Redesigning a minibinder against a Hymenobacter VRR-NUC domain

The target is a VRR-NUC domain-containing protein from Hymenobacter, possibly just one domain of it. The site combines an exposed strand edge, a neighbouring hydrophobic helix face and flanking loops.

Target sequence: MNHFGHKPLIDFGGLPVFAELCVYELFRLSGWEARWLETYGAPAAGPYLFTNWLDVPLKQQQHQPLRVAWVAELLEVIAAYNKGRYGGCWDVIGWHGKTIVFAELKRRKKDRLQTTQPLWLEAGLRAGLQPENFLFVEWDFDSSI

Starting binder, 68 residues: MRRRRRSGFRRAFFTLYQAAGGRRRLPREVRAAYRRYRRSRGSRSSSEEFVDFLRVLFDVYLDTVDPR

Predicted complex (target, then binder):
């Protein structure tokens, strides 16, 4: 049981992390920068930006801001095409050089695409991204172990 | 009474799909990493081999998006 809403924890090389942070770590291991983007409970001006988690409620989590201006500006452009809102933004943003990838995590057999998530994809395309800049990451716990 | 699993966190499996529906064929290095992981199941090293497999898979995907 954890204080981050009992969110399921994955054994990632012996570290207990959420699925979004697994993807964050994979970006980092590949030499990319990344952030987990969380809109739940976040201000209208933008999502919470995480690179880790602590066993405390959401309000007490550490926020790691974007320090790369062009990435922050791109997010603002996408939000503008998304009716000025960040709702529906995908779970993880990764970047390297001038390339951006959005990753959306879906737990197998439990998750369906929400109506707002295709809208973020559409807004990203209008902002100049391509479909290959959007990655789905399906996951579930290994039932065989 | 039997312990079922470690409390707090569990192993998971990940599969990647591009939104564009691009190529689905995995390169040899990804298949080799997957085989190493599968051979390690039930051993202490399986957690590290799983992460290595995911890293290799992720690297291949990112290279298609941001070629070096």
């Amino acid at each position: 049981m954890n204080h981050f809403g009992h969110k399921p924890l994955i054994d990632f090389g012996g570290l207990p992390v959420f699925a979004e942070l697994c993807v964050y770590e994979l970006f980092r291991l590949s030499g990319w920068e990344a952030r987990w983007l969380e809109t739940y409970g976040a201000p209208a001006a933008g999502p919470y930006l995480f690179t880790n988690w602590l066993d405390v409620p959401l309000k007490q989590q550490q926020h790691q801001p974007l320090r790369v201006a062009w990435v922050a500006e791109l997010l603002e452009v996408i939000a503008a095409y998304n009716k000025g809102r960040y709702g529906g933004c995908w779970d993880v943003i990764g970047w390297h050089g001038k390339t951006i990838v959005f990753a959306e995590l879906k737990r197998r057999k439990k998750d369906r695409l929400q109506t707002t998530q295709p809208l973020w994809l559409e807004a990203g395309l209008r902002a100049g991204l391509q479909p290959e800049n959007f990655l789905f990451v399906e996951w579930d716990f290994d039932s065989s172990i | 009474m039997r312990r079922r699993r470690r409390s707090g966190f569990r192993r998971a499996f990940f599969t990647l799909y591009q939104a564009a529906g691009g190529r689905r064929r995995l390169p040899r290095e990804v298949r080799a990493a997957y085989r190493r992981y599968r051979r390690s199941r039930g051993s202490r090293s399986s957690s590290e081999e799983f992460v290595d497999f995911l890293r290799v898979l992720f690297d291949v995907y990112l290279d298609t998006v941001d070629p070096r």

Initially the binder's strand, residues 12 to 17, runs along target F134 to F141, while its second helix lies across target L26, F27 and W32. All structures and binding outcomes here are computed, and none has been tested experimentally. Each mutant is made from the current lead and compared with it. Target residues are always marked as such.

1. R5->S and R11->V alter the N-terminal loop, where R5 has no steady partner and R11 touches target D11 and D142. The mutant looks like a better binder in the prediction and becomes the current lead. S5 meets target L9, D11 and P16, while V11 grazes target V137 to W139. The strand slips register, moving F13 from target D140 to a hydrophobic patch, so the gain may reflect the whole rearrangement.

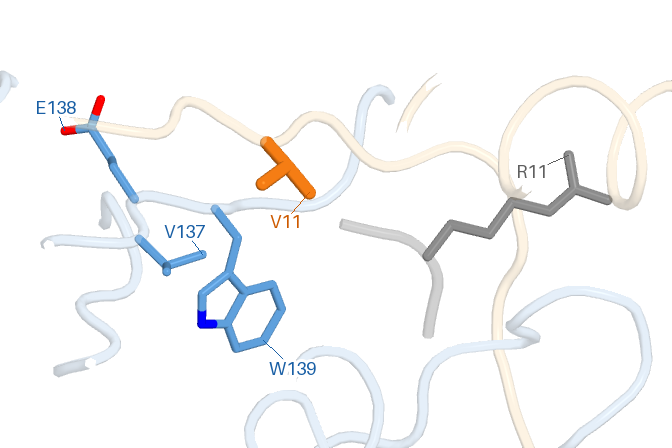
R11->V near target V137, E138 and W139, with the old binder overlaid on the new pose; old side chains are gray, new ones orange and target residues blue. Dashes in these pictures mark polar contacts in a single prediction; only those that persist from model to model count as bonds in the text.

2. R4->E, R10->Q, Y17->L and V65->I come together. R4 brushes target L9, R10 lies near target R108, Y17 touches target E132, and V65 touches target W32, T99 and E132. Predicted binding is reduced. Q10 replaces a like-charge pairing with hydrogen bonds to target R108 and D142, but I65 loses target W32 and D66 its bond to target T99. Those losses may outweigh the gain.

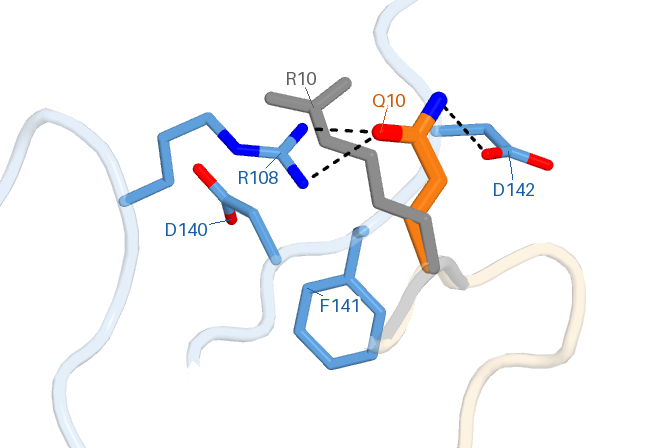
R10->Q with target R108, D140, F141 and D142.

3. F9->Y and R10->P change neighbours: F9 rests against target I10, F12 and F141, and R10 has a backbone bond to target D140. The predicted result is a large loss, with no reliable placement of the binder. Proline lacks an amide hydrogen, which could disrupt pairing in this register.

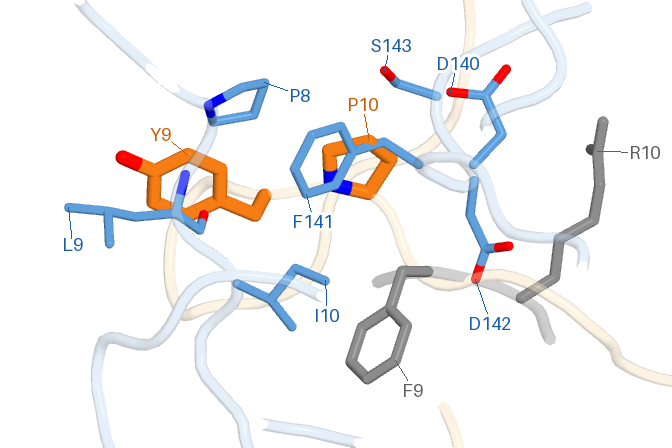
F9->Y and R10->P overlaid on the earlier pose, near target L9, I10, D140 and F141.

4. R2->I replaces a residue with no steady contact, and F13->R one nestled against target L26, L135 and V137. The prediction calls for much weaker binding, and no convincing complex forms. In this register, arginine would probably bury a charge among hydrophobic side chains.

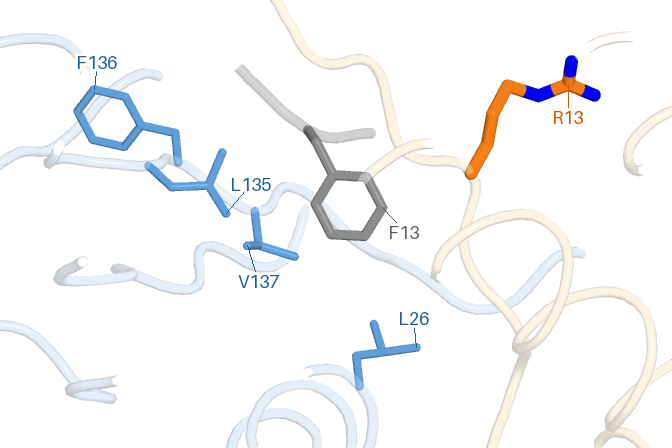
F13->R overlaid on the earlier pose, beside target L26, L135 and V137.

5. F9->Y and R10->P return with F13->E and E48->A. The first three sit as just described, and E48 grazes target G13. Predicted affinity falls. The strand resumes its starting register, with Y9 against target L9, D11 and P16, and P10 against target F141. E13 forms a salt bridge with target R108 but approaches the acidic target D142, a possible cost.

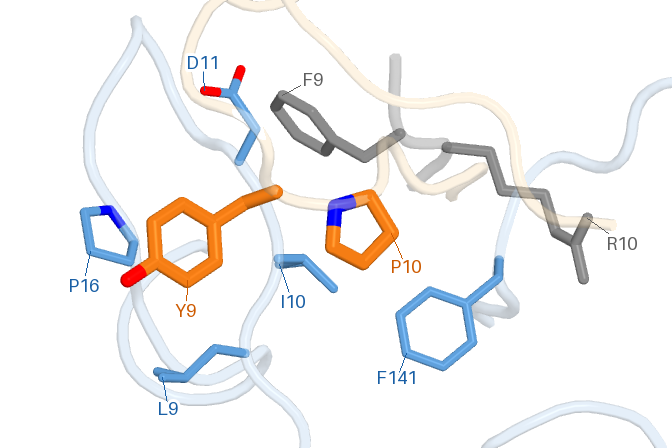
F9->Y and R10->P near target L9, D11, P16 and F141, with the old binder overlaid on the new pose.

6. A19->I and T64->V change residues without steady contacts, while D66->E changes one that touches target W32 and hydrogen-bonds to target H96 and T99. This looks like a worse binder in the model. I19 only skims target F136, and V64 finds no partner. E66 keeps the bond to target H96 but loses the other bond and the tryptophan contact, apparently with little compensation.

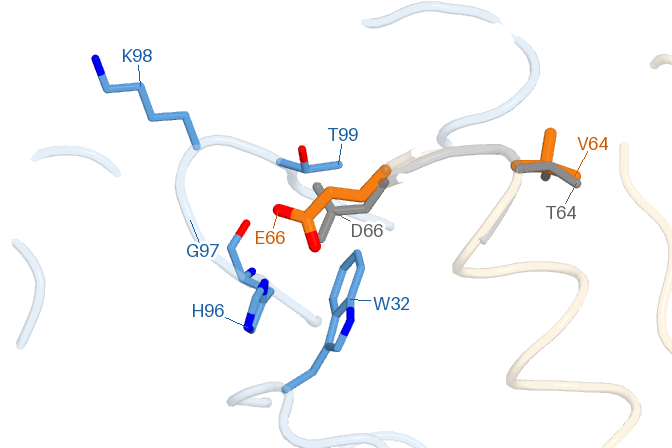
D66->E and T64->V with target W32, H96 and T99.

7. F14->Y and L62->Y introduce two tyrosines. F14 pairs with target F136, and L62 lies against target F27 and W32. Computed binding drops sharply, leaving the pose uncertain. An added hydroxyl or extra bulk may fit poorly, but neither replacement is isolated.

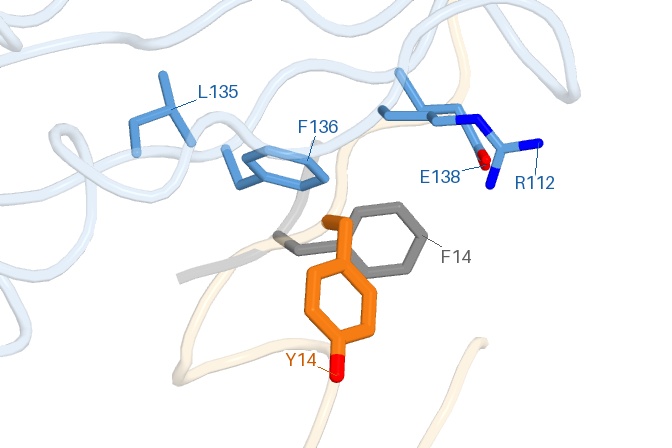
F14->Y with target R112, L135, F136 and E138.

8. Next are R6->L, R10->Y, S47->H and V65->L. R6 has backbone bonds to target L9 and D11, R10 to target D140, and S47 bonds to target G13; V65 touches target W32, T99 and E132. The modelled result is a loss against the current lead. Y10 bonds to target R108 and H47 adds target D11, but the pose moves, S5 and L6 disengage, and L65 retains only target E132. The loosened N-terminal loop is a plausible cause.

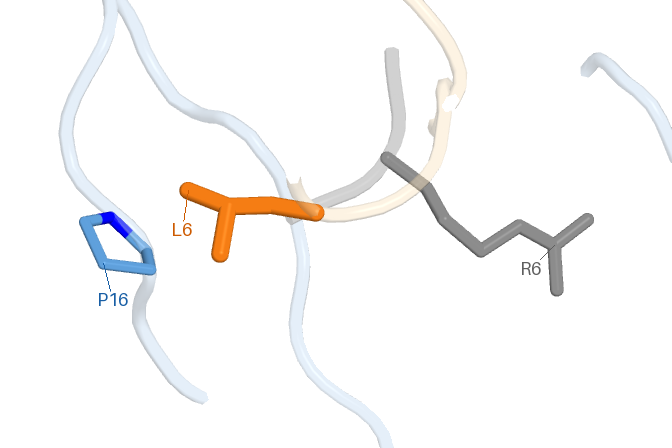
R6->L near target P16, with the old binder overlaid on the new pose.

9. F9->W, R10->G, T15->V and R55->F are combined. F9 sits by target I10, F12 and F141, R10 pairs with target D140, T15 skims target E132, F134 and L135, and R55 touches target L29. The predicted call is greatly reduced binding, without a dependable pose. A bulkier ring beside a flexible glycine might unsettle the loop, though no contacts confirm this.

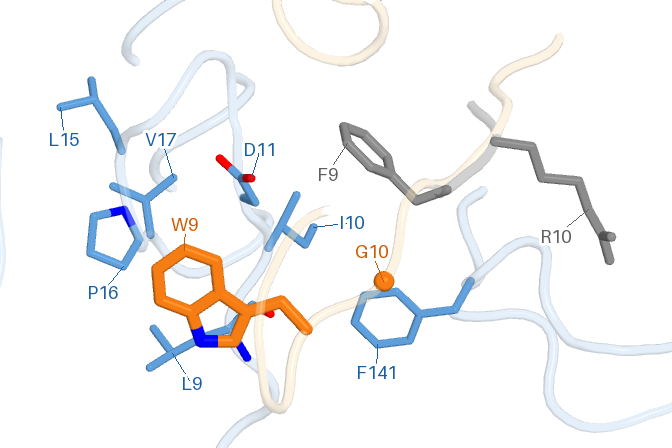
F9->W and R10->G overlaid on the earlier pose, near target L9, I10, D11 and F141.

10. R4->K changes a residue that brushes target L9, and F9->Y again changes the ring beside target I10, F12 and F141. Predicted affinity declines. K4 has no steady partner, and Y9 moves to target L9, D11 and P16 as S5 loses its hold on target L9 and P16. The two may compete for that surface.

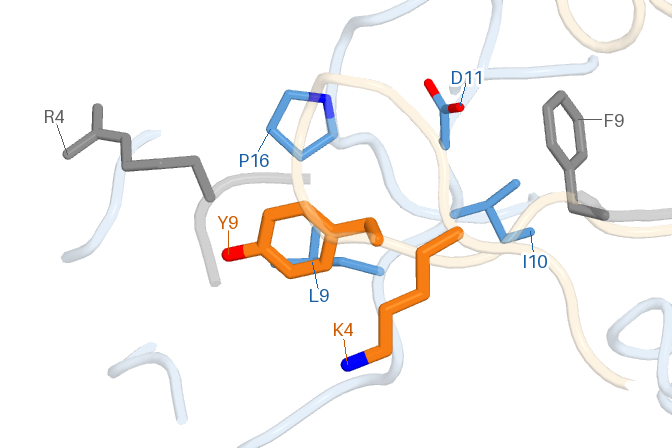
F9->Y and R4->K near target L9, I10, D11 and P16, with the old binder overlaid on the new pose.

11. R10->P now accompanies T15->V and F50->Y. R10 pairs with target D140 near target R108, T15 only skims the target, and F50 has no steady contact. The mutant is predicted to bind better and becomes the current lead. The starting register returns: P10 has a backbone bond to target D11 and rests on target F141, while V15 pairs with target E138. Y50 remains free. Valine's preference for strands may help, though proline accompanied losses earlier and nothing here separates their effects.

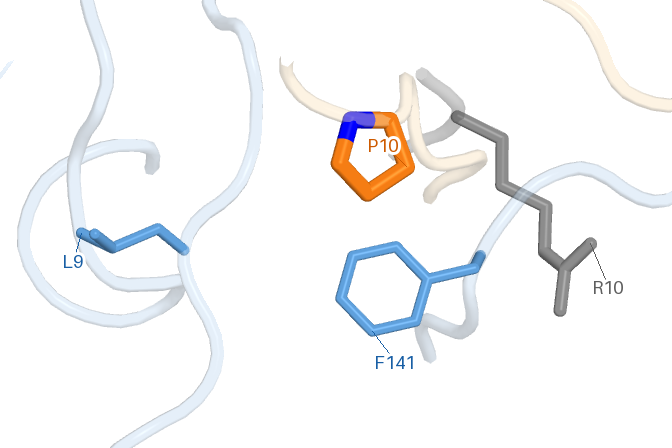
R10->P near target L9 and F141, with the old binder overlaid on the new pose.

12. A19->I and D66->E return without T64->V. A19 now pairs with target F134, and D66 still contacts target W32, H96 and T99. Computed binding improves, and both are carried forward. I19 reaches a hydrophobic cluster of target L121, P131, F134 and F136, while E66 behaves as in mutant 6. The register probably now lets isoleucine fill a surface it previously missed, although the absence of V64 could also matter.

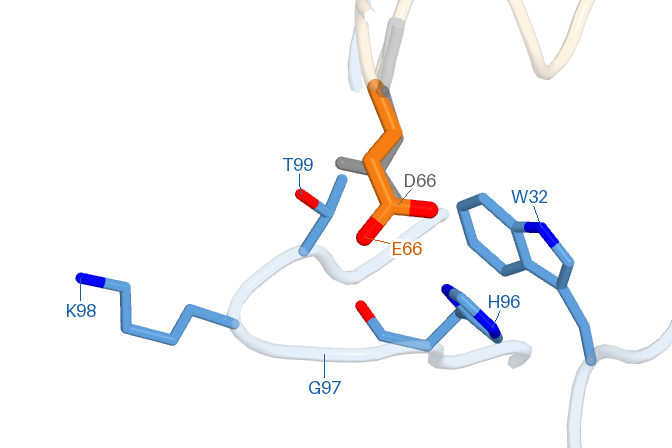
D66->E with target W32, H96 and T99.

13. F14->V shrinks a ring now lying among target F12, C22, V137 and W139, and L62->Q changes the contact with target F27 and W32. The predicted result is a heavy loss, with no trustworthy pose. Valine probably leaves a cavity, and glutamine brings a polar amide to an aromatic surface; either could suffice.

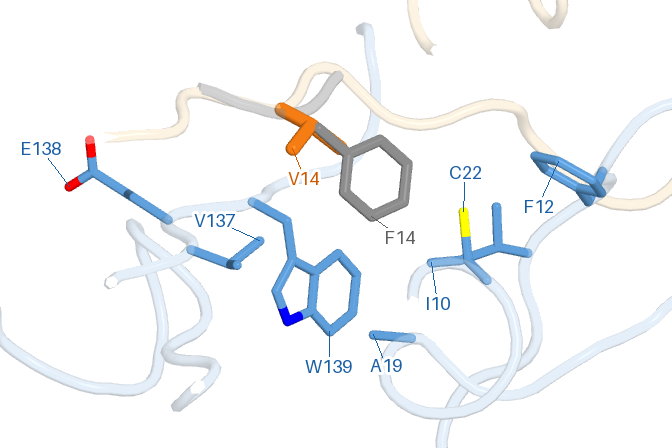
F14->V with target F12, C22, V137 and W139.

14. A12->S, I19->V and F58->E alter three hydrophobic contacts. A12 touches target I10 and F141, I19 the cluster around target F134, and F58 target V23, L26, F27 and L135. The prediction is for far weaker binding, and the binder finds no settled position. Burying a carboxylate at position 58 is the likeliest problem, though the others may contribute.

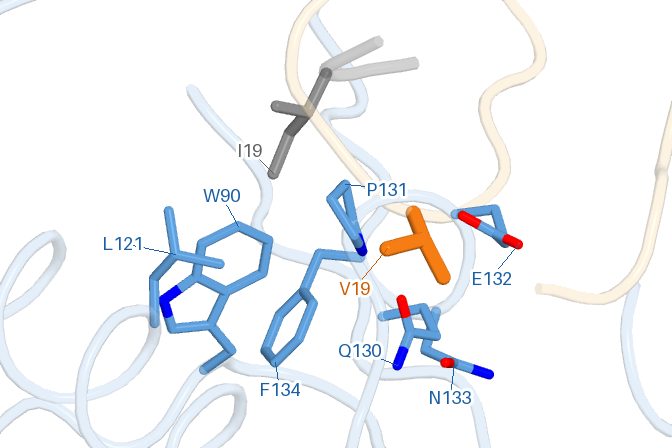
I19->V overlaid on the earlier pose, near target L121, P131 and F134.

15. This mutant carries S5->H, Y17->W, R55->I and L62->F. S5 hydrogen-bonds to target D11 and Y17 to target E138; R55 touches target L29, and L62 target F27 and W32. Predicted affinity falls steeply. H5 and W17 lose those bonds, while I55 and F62 keep their partners. F58 loses target F27 and F14 loses target F12, suggesting that added bulk disturbs the hydrophobic core of the interface.

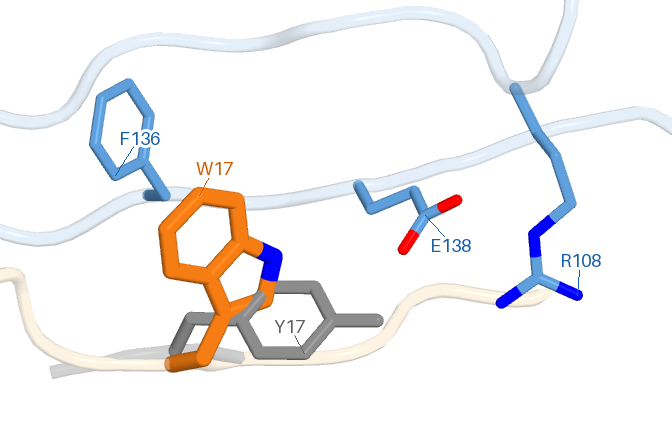
Y17->W with target R108, F136 and E138.

16. R2->I, F9->Y, F13->R and D59->E come together. R2 is free, F9 touches target L9, D11 and P16, F13 lies by target R108 and W139 to F141, and D59 bonds to target S30. The model favors this mutant, which becomes the current lead. I2 reaches target F141 and the N-terminus engages target D142 and S144. Y9 keeps its partners, and E59 touches target S30 without the bond. R13 forms a salt bridge with target D142, probably suiting this register because it faces an acid instead of the hydrophobic patch of mutant 4.

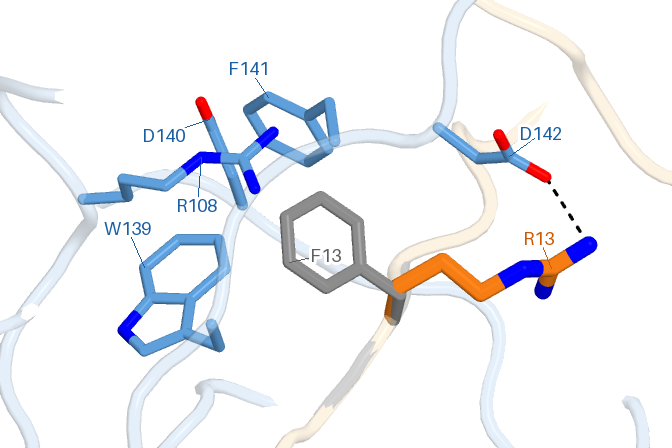
F13->R with target R108, D140, F141 and D142.

17. Y61->R replaces a ring that touches target V101 and L135 and bonds to the backbone of target E132; E66->D shortens the residue contacting target H96 and T99. Predicted binding is greatly reduced. The pose shifts, R61 moves to target F136, and D66 disengages. Since earlier leads accommodated aspartate, losing the tyrosine is the more likely cause.

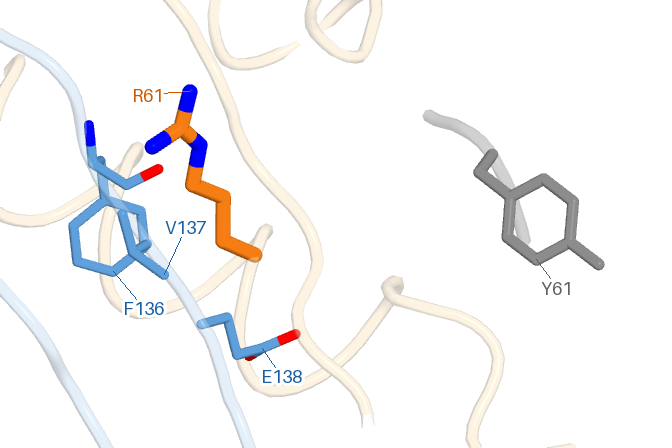
Y61->R near target F136, V137 and E138, with the old binder overlaid on the new pose.

The best design is mutant 16, which accumulates the replacements of mutants 1, 11, 12 and 16. Its interface is modelled with confidence, and it is predicted to bind far better than the start.

Final sequence: MIRRSRSGYPVARFVLYQIAGGRRRLPREVRAAYRRYRRSRGSRSSSEEYVDFLRVLFEVYLDTVEPR

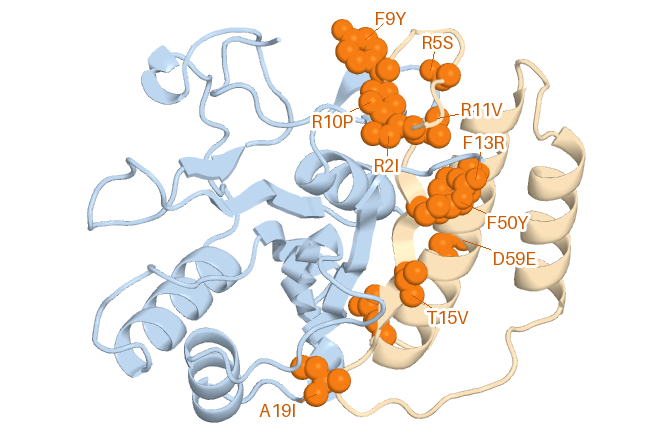
The final complex, with the target pale blue, the binder pale orange and side chains that differ from the start as orange spheres.

The predictions favor a strand paired along target F136 to D142, with side chains matched to its register. In the final register that means a small A12, an aromatic F14 against target C22, V137 and W139, and a hydrophobic I19 beside target L121 and F134. On the helix, they favor F58 and L62 over target L26, F27 and W32, and Y61 against target V101 and L135. Polar partners belong around this core: S5 for target D11, R13 for target D142, Y17 for target E138 and E66 for target H96.

They disfavor charged or polar side chains in the hydrophobic core, shrinking F14 and enlarging L62. Because replacements always came in groups, these preferences are inferences. Check the strand register before choosing any side chain, since the same replacement can accompany a predicted loss in one register and a gain in another.